# Substitutions in an antibody Fv directed against a DUF4404 family protein

The target was a DUF4404 family protein from Halorussus, possibly a single domain of it: MTDDKDELRSAADELAELGDAVSDAEIEDRLEGFADRLRRMADGERGPDHGQLARLEHNLQDVRSDLDGEHAEAVGSALESVRSYRETVDGV

The starting antibody Fv, numbered sequentially along each chain, was: VH: EVQLVESGGVLVKPGGSLKLSCAASGFIEDIKGESWVRQTPEKRLEWVATIRRKNGQTYYTDDVKGRFTVSRDNARNNLFLQMSHLRSEDTGIYYCSRRGRGPGGQFWGRGTTLTVSS VL: DIQMTQSPTSLSVSVGETVTITCRISENILDFLAWYQQKEGKSPQLLVYAADFLTDGVPSRFSGSGSGTQYSLKINSLQSEDFGNYYCQHYYGKPYTFGGGTKVEIK

Backbone model:
């Protein structure tokens, strides 16, 4: 299946995998929460709107700033996927 | 069908000790954490303790640190809350909850009542 | 610790009216915000998580909104089965704390 939401699913998988790898329980819980949000957005009948995506991007940037090295890079990759998907969302 | 049943709540004098249990009937996939939440007589909800499935790490609200211990028996799928040095402020209904992947996969028991009074 | 201020403490409303309950948070919690409903004699039930995601089976007249430090639960066209207590809760970090609750009474 090739739909625009594959980028959201890919981002969710990446964040969940990172969540399983981190040792900080609070960071793990947050990453799992973001992965869940992305899956709900991807699997819903309606796609997310610009406002929902903007909030998610902001939140991911906040978590990224608390991470180092390959962990920060993984969040950055998921963030780029969200931004790429957002460019396909109809605007104003 | 999954049901969570708490037990062990009784009337206890201040300074006393008590162990609460939470049993599950049925199987819950992908449990990430298990918690105790209490409700005061004034209807306020207070998180008490959590034990993580992954590594068994435990967390407590400040009021109960050093007095309460959360634990689980994976073989019997039971969650426990061992309490000591009980205070009147510990009075309430104690709920267990289990959370799978994401908050949407949450289950709550019906609660057991603890009264701490002279 | 993260402070939670929920308002109003109580509401007396008629069936068909719209209700809004607000939760203010002392710091940004990145939308890790849940709303619970508790009916008399029952345990709390999750209505909304991540600020605006509706739990499966919850009627569409319920909706969550907000971000950052202020969130709301809205009940459109309130039904007689909606009376009870409502609580916000953050799960951003331990300790997880609840708002003080809002009692919704049917007038």
């Amino acid at each position: 299946m090739t739909d625009d939401k594959d980028e959201l699913r890919s981002a969710a998988d990446e964040l969940a995998e990172l969540g399983d790898a981190v040792s900080d329980a609070e960071i793990e819980d947050r990453l799992e929460g973001f992965a869940d949000r992305l899956r709900r957005m991807a699997d819903g009948e309606r796609g997310p709107d610009h406002g929902q995506l903007a909030r998610l991007e902001h939140n991911l940037q906040d978590v990224r700033s608390d991470l180092d090295g390959e962990h920060a890079e993984a969040v950055g990759s998921a963030l780029e996927s969200v931004r790429s998907y957002r460019e396909t969302v109809d605007g104003v | 069908e999954v049901q969570l049943v708490e037990s062990g709540g009784v009337l206890v004098k201040p300074g006393g000790s008590l162990k609460l249990s939470c049993a599950a009937s049925g199987f819950i996939e992908d449990i990430k954490g298990e918690s105790w939440v209490r409700q005061t007589p004034e209807k306020r909800l207070e998180w008490v303790a959590t034990i993580r499935r992954k590594n068994g790490q435990t967390y407590y609200t400040d009021d109960v640190k050093g007095r309460f211990t959360v634990s689980r028996d994976n073989a019997r799928n039971n969650l426990f809350l061992q309490m000591s040095h009980l205070r009147s402020e510990d009075t309430g209904i104690y709920y267990c909850s289990r959370r799978g992947r994401g908050p949407g996969g949450q289950f709550w028991g019906r609660g057991t009542t603890l009264t701490v009074s002279s | 610790d993260i402070q939670m201020t929920q308002s109003p403490t109580s509401l007396s409303v008629s069936v068909g009216e719209t209700v809004t309950i607000t939760c203010r948070i002392s710091e940004n919690i990145l939308d890790f915000l849940a709303w619970y409903q508790q009916k008399e004699g029952k345990s709390p039930q999750l209505l909304v998580y991540a600020a605006d995601f509706l739990t499966d089976g919850v009627p569409s007249r319920f909706s969550g909104s907000g971000s950052g430090t202020q969130y709301s639960l809205k009940i459109n066209s309130l039904q007689s089965e909606d009376f009870g207590n409502y609580y916000c809760q953050h799960y951003y970090g331990k300790p997880y704390t609840f708002g003080g609750g809002t009692k919704v009474e049917i007038k």

The site was mostly helical. It included an acidic stretch of the target (D20, E26, E28, D29 and E32), a patch formed by R30, G33, F34, R37, R40 and M41, and a polar edge around Q52, R55, N59 and D62. All structures and binding outcomes here were estimated by computation, and none was measured. Each design was made from, and compared with, the best so far, called the working design.

Design 1. With light-chain Y92F/K94Y, the binder ended up with better predicted binding. F92 kept its packing and backbone hydrogen bond with target R30, suggesting that the hydroxyl was dispensable. Y94 gave up the lysine's salt bridge to target D29 but packed against E26, while heavy-chain R99 paired with D29, perhaps covering the loss. This became the working design.

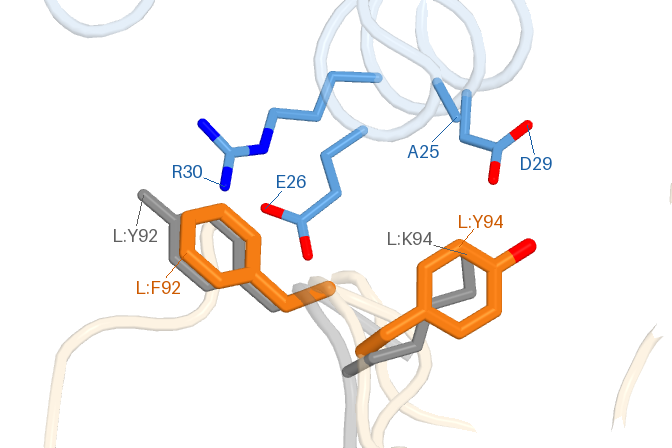
Light-chain K94Y/Y92F beside target A25, E26, D29 and R30, with old side chains gray, new ones orange and target residues blue. The close-ups each come from a single predicted structure, whose polar contacts are dashed; the text goes by what most predictions agree on, which may be fewer bonds.

Design 2. Light-chain L30F/Y49N was classed as strongly reducing predicted affinity. L30 had packed against target F34, N59 and D62, whereas the bulkier phenylalanine reached only D62. At framework position 49, asparagine was probably too short to keep the tyrosine's hydrogen bond to target R40. Both substitutions were discarded.

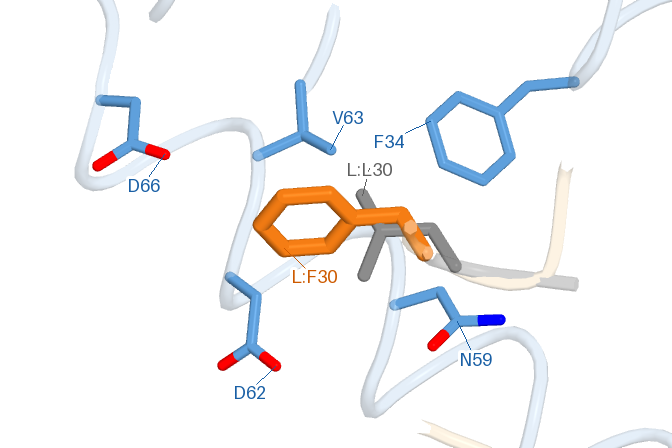
Light-chain L30F with target F34, N59, D62, V63 and D66.

Design 3. Heavy-chain R52F with light-chain F32Y was predicted to weaken binding greatly. In CDR-H2, F52 could pack against target A25 and D29 but could not replace the arginine's salt bridges to E28 and D29. In CDR-L1, Y32 retained target R30 and F34 but lost G33 and R37, possibly because the hydroxyl fitted poorly against the helix. Neither was kept.

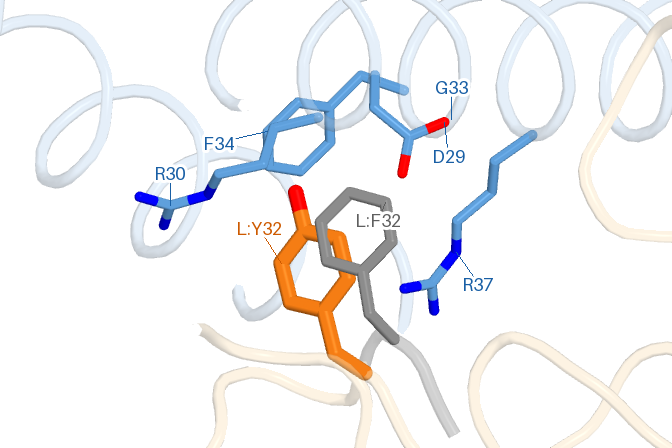
Light-chain F32Y with target D29, R30, G33, F34 and R37.

Design 4. After heavy-chain R52K with light-chain D56N, the expected affinity stayed about the same. Lysine preserved both salt bridges to target E28 and D29, though not the packing on A25, which suggested that charge mattered more here than exact shape. Light-chain position 56 had only grazed target R40 and had little to lose. The working design was unchanged.

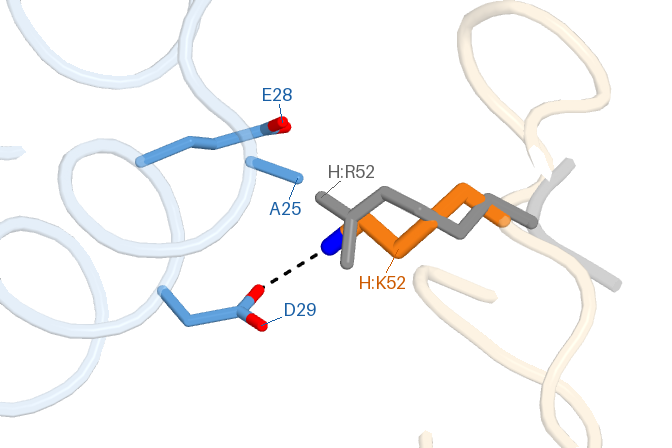
Heavy-chain R52K with target A25, E28 and D29.

Design 5. With heavy-chain P103R and light-chain L30N/G93K, the modelled complex strengthened. In CDR-H3, R103 exchanged the proline's packing on target R40 for a salt bridge to D29. Light-chain N30 lost the leucine's broad packing but hydrogen-bonded to target N59, a natural partner for an amide, while K93 remained marginal to E26. The binder also shifted its pose, so no single substitution could be credited. All three entered the working design.

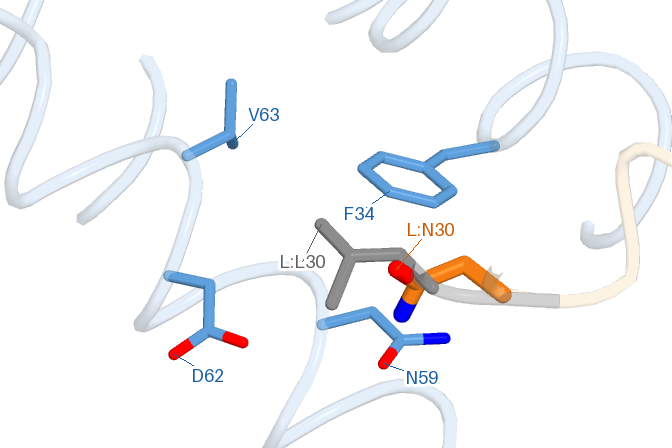
Light-chain L30N with target F34, N59, D62 and V63.

Design 6. As for heavy-chain R52M with light-chain D31K/F53D, predicted binding ended up far worse. The binder could not be placed reliably, leaving only the old contacts to interpret. Heavy-chain R52 had paired with target E28 and D29, light-chain D31 with target R37, and light-chain F53 had packed on target D36, R37 and R40. Removing one charge, reversing another and replacing a ring with an acid probably disrupted both sides of the site. The set was discarded.

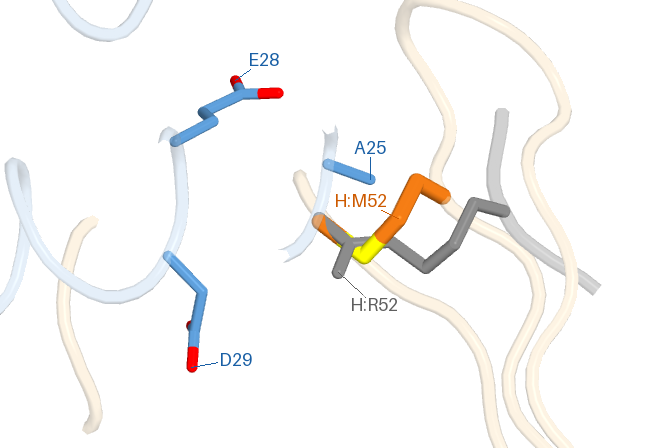
Heavy-chain R52M with target A25, E28 and D29.

Design 7. Heavy-chain R101Y/G102D with light-chain Y94F was classed as affinity-reducing in the prediction. Y101 gained packing on target E32, and F94 kept the tyrosine's contacts with target E26. D102, however, placed a carboxylate near target D36, making repulsion a plausible cause. None was carried forward.

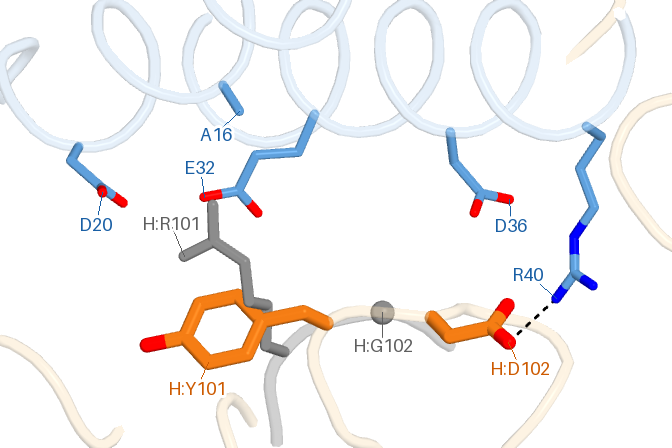
Heavy-chain R101Y/G102D with target A16, D20, E32, D36 and R40.

Design 8. Light-chain F53W/F92Y was predicted to weaken binding. In CDR-L2, tryptophan kept only target R40 of the phenylalanine's three packing partners, so a larger ring did not give broader contact. Y92 packed more closely on target R30, but heavy-chain R52 and K54 lost contacts across the interface. The working design stood.

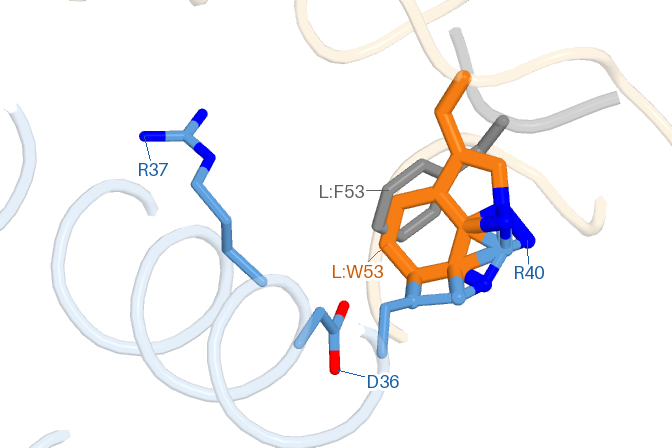
Light-chain F53W with target D36, R37 and R40.

Design 9. With light-chain F32V/K93L, affinity was expected to fall sharply. F32 had lain against target R30, G33 and F34, where glycine's lack of a side chain presumably left room for a flat ring. The shorter valine made no lasting contact, and new packing between L93 and target E26 evidently did not compensate. Both were dropped.

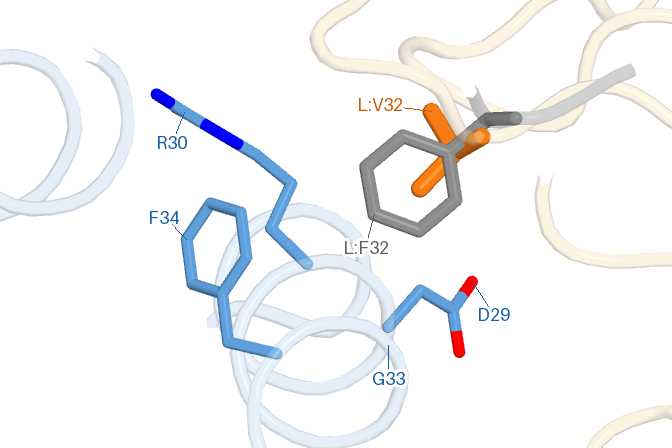
Light-chain F32V with target D29, R30, G33 and F34.

Design 10. Owing to heavy-chain K32R/R52L, the modelled complex weakened. In CDR-H1, R32 kept the salt bridges to target E28 and E32 but lost that to D20. L52 still packed on target A25 but could not pair with E28 or D29. The acidic stretch was thus less fully matched, a likely cost, and the pair was not retained.

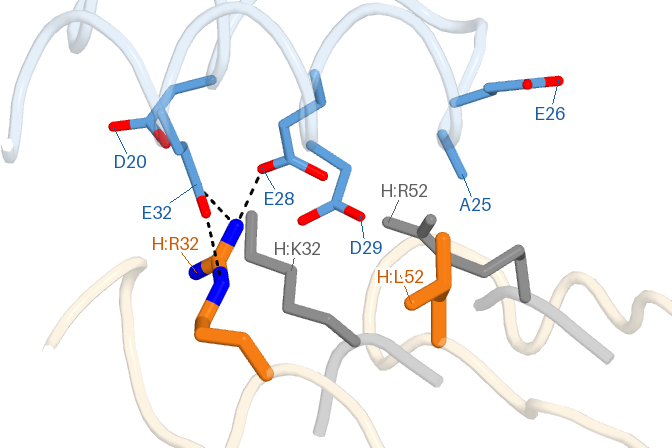
Heavy-chain K32R/R52L with target D20, A25, E26, E28, D29 and E32.

Design 11. Light-chain D31G/Y94D left the binder with far worse predicted binding. Glycine removed the salt bridge to target R37. D94 lost both the packing and the backbone hydrogen bond with target E26, as might be expected of a short acid facing an acidic surface. Neither was adopted.

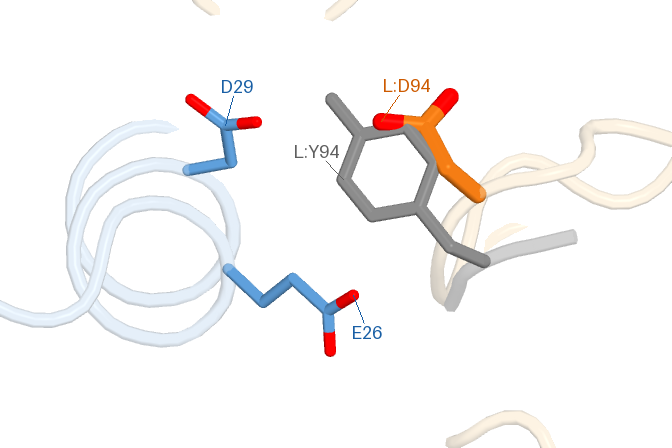
Light-chain Y94D with target E26 and D29.

Design 12. Heavy-chain K54F with light-chain F53Q was classed as lowering predicted affinity. K54 had hydrogen-bonded to the backbone of target D20 and V22 and packed on V22, S23 and E28. Phenylalanine, with no side-chain donor, held none of these contacts. Q53 kept target R40 but lost D36 and R37. The working design was again unchanged.

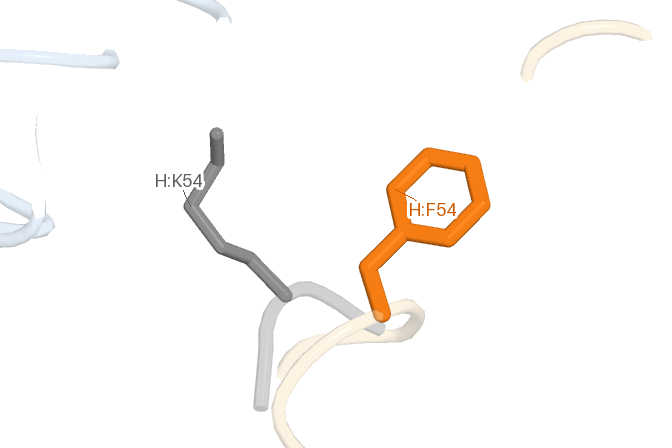
Heavy-chain K54F, with the old binder laid onto the new pose and no target residue near enough to be drawn.

Design 13. Light-chain D31E/D52E was predicted to strengthen binding. Both aspartates had formed salt bridges with target R37, and D52 also with R40. E31 instead packed on target R55, hydrogen-bonded to N59 and made a backbone hydrogen bond with R37, while E52 paired with target R55 and hydrogen-bonded to Q52. The extra methylene groups apparently let the acids reach the polar edge, and light-chain F32 regained packing on target R37. This became the working design.

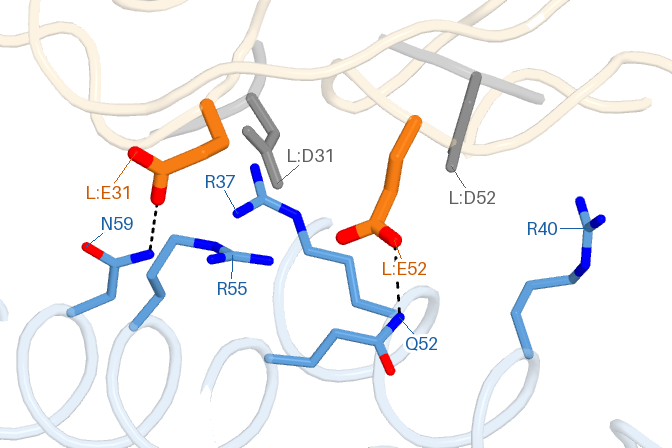
Light-chain D52E/D31E with target R37, R40, Q52, R55 and N59.

Design 14. After heavy-chain R99K with light-chain F32N/F53Y, the expected affinity dropped steeply. K99 kept neither of the arginine's salt bridges to target D29 and E32, so the exchange tolerated at heavy-chain position 52 did not preserve contacts here. N32 only brushed target R30, and Y53 lost target R37 and M41, keeping R40. Any of these losses could have contributed, and all three substitutions were discarded.

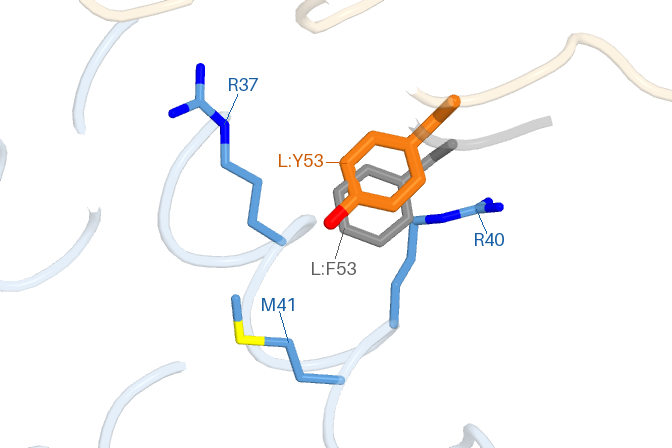
Light-chain F53Y with target R37, R40 and M41.

Design 15. With light-chain K93A/Y94L, the modelled complex weakened. K93 had by then come to pack on target E26, and alanine largely gave up that contact along with the positive charge. L94 kept the same kinds of contact with E26 as tyrosine, so the contacts did not reveal its share of the loss. Neither was kept.

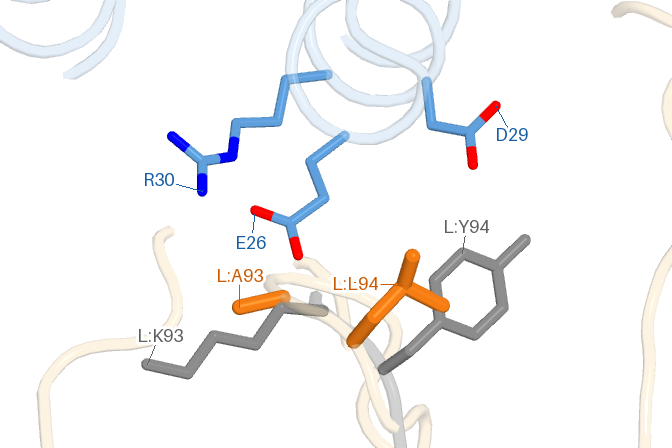
Light-chain Y94L/K93A with target E26, D29 and R30.

Design 16. As for heavy-chain R52S/R101S, the binder ended up with worse predicted binding. The arginines had supplied salt bridges to target E28 and D29 from position 52, and to target D20 from position 101. The small, neutral serines scarcely reached the target, which probably explained the decline. The working design stood.

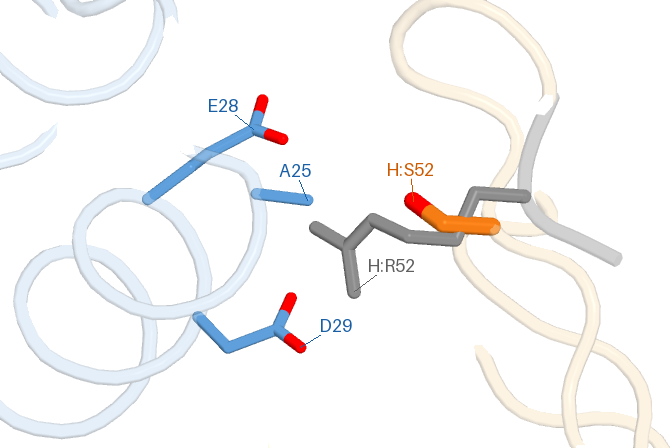
Heavy-chain R52S with target A25, E28 and D29.

Design 17. Heavy-chain K32E with light-chain F32V/L54E was classed as strongly reducing predicted affinity. The heavy-chain substitution replaced salt bridges to target D20 and E28 with a like charge beside E28. Light-chain V32 again failed to reproduce the ring's packing, and light-chain E54 lost the backbone hydrogen bond with target R40. Repulsion and lost packing probably acted together, and the set was dropped.

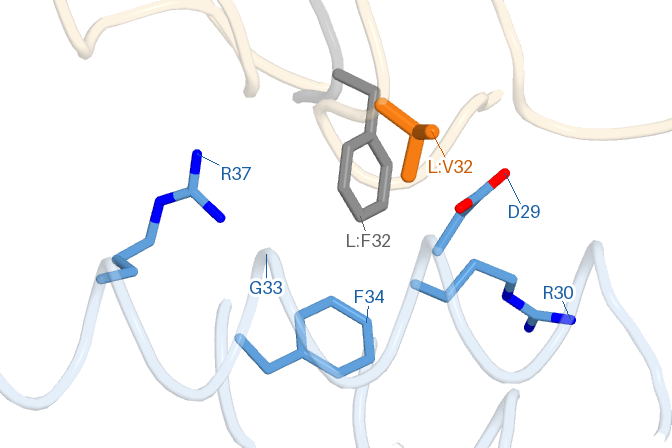
Light-chain F32V with target D29, R30, G33, F34 and R37.

Design 13 was the best overall, with a confidently modelled interface and far better predicted binding than the start. It carried heavy-chain P103R and light-chain L30N/D31E/D52E/Y92F/G93K/K94Y.

Its sequence was: VH: EVQLVESGGVLVKPGGSLKLSCAASGFIEDIKGESWVRQTPEKRLEWVATIRRKNGQTYYTDDVKGRFTVSRDNARNNLFLQMSHLRSEDTGIYYCSRRGRGRGGQFWGRGTTLTVSS VL: DIQMTQSPTSLSVSVGETVTITCRISENINEFLAWYQQKEGKSPQLLVYAAEFLTDGVPSRFSGSGSGTQYSLKINSLQSEDFGNYYCQHYFKYPYTFGGGTKVEIK

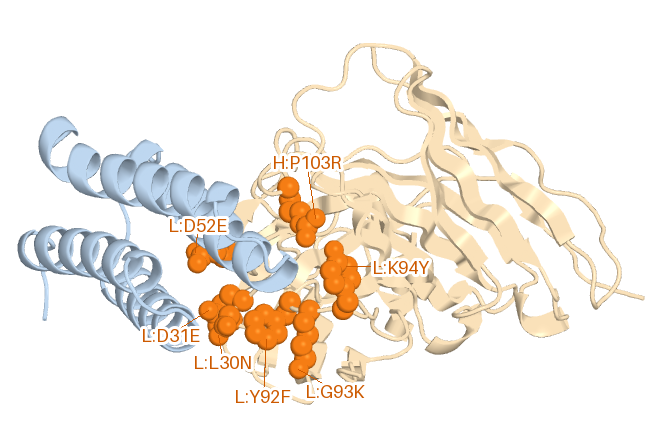
The whole final complex, with the target pale blue, the binder pale orange and side chains that differ from the start shown as orange spheres.

The predictions favored long, positively charged side chains against the target's D20, E28, D29 and E32, supplied by heavy-chain K32, R52, K54, R99 and R101, with lysine tolerated at position 52. On the light chain, they favored phenylalanine at 32, against target R30, G33, F34 and R37, and at 53, against target R37, R40 and M41. Light-chain N30, E31 and E52 suited the polar edge at target Q52, R55 and N59, while light-chain F92 packed on target R30, and K93 and Y94 on target E26.

The predictions disfavored placing acids near the target's own acids, neutralizing the heavy-chain charges, and replacing light-chain F32 or F53, even with another aromatic residue. Because every design combined substitutions, these preferences remained inferences from recurring patterns.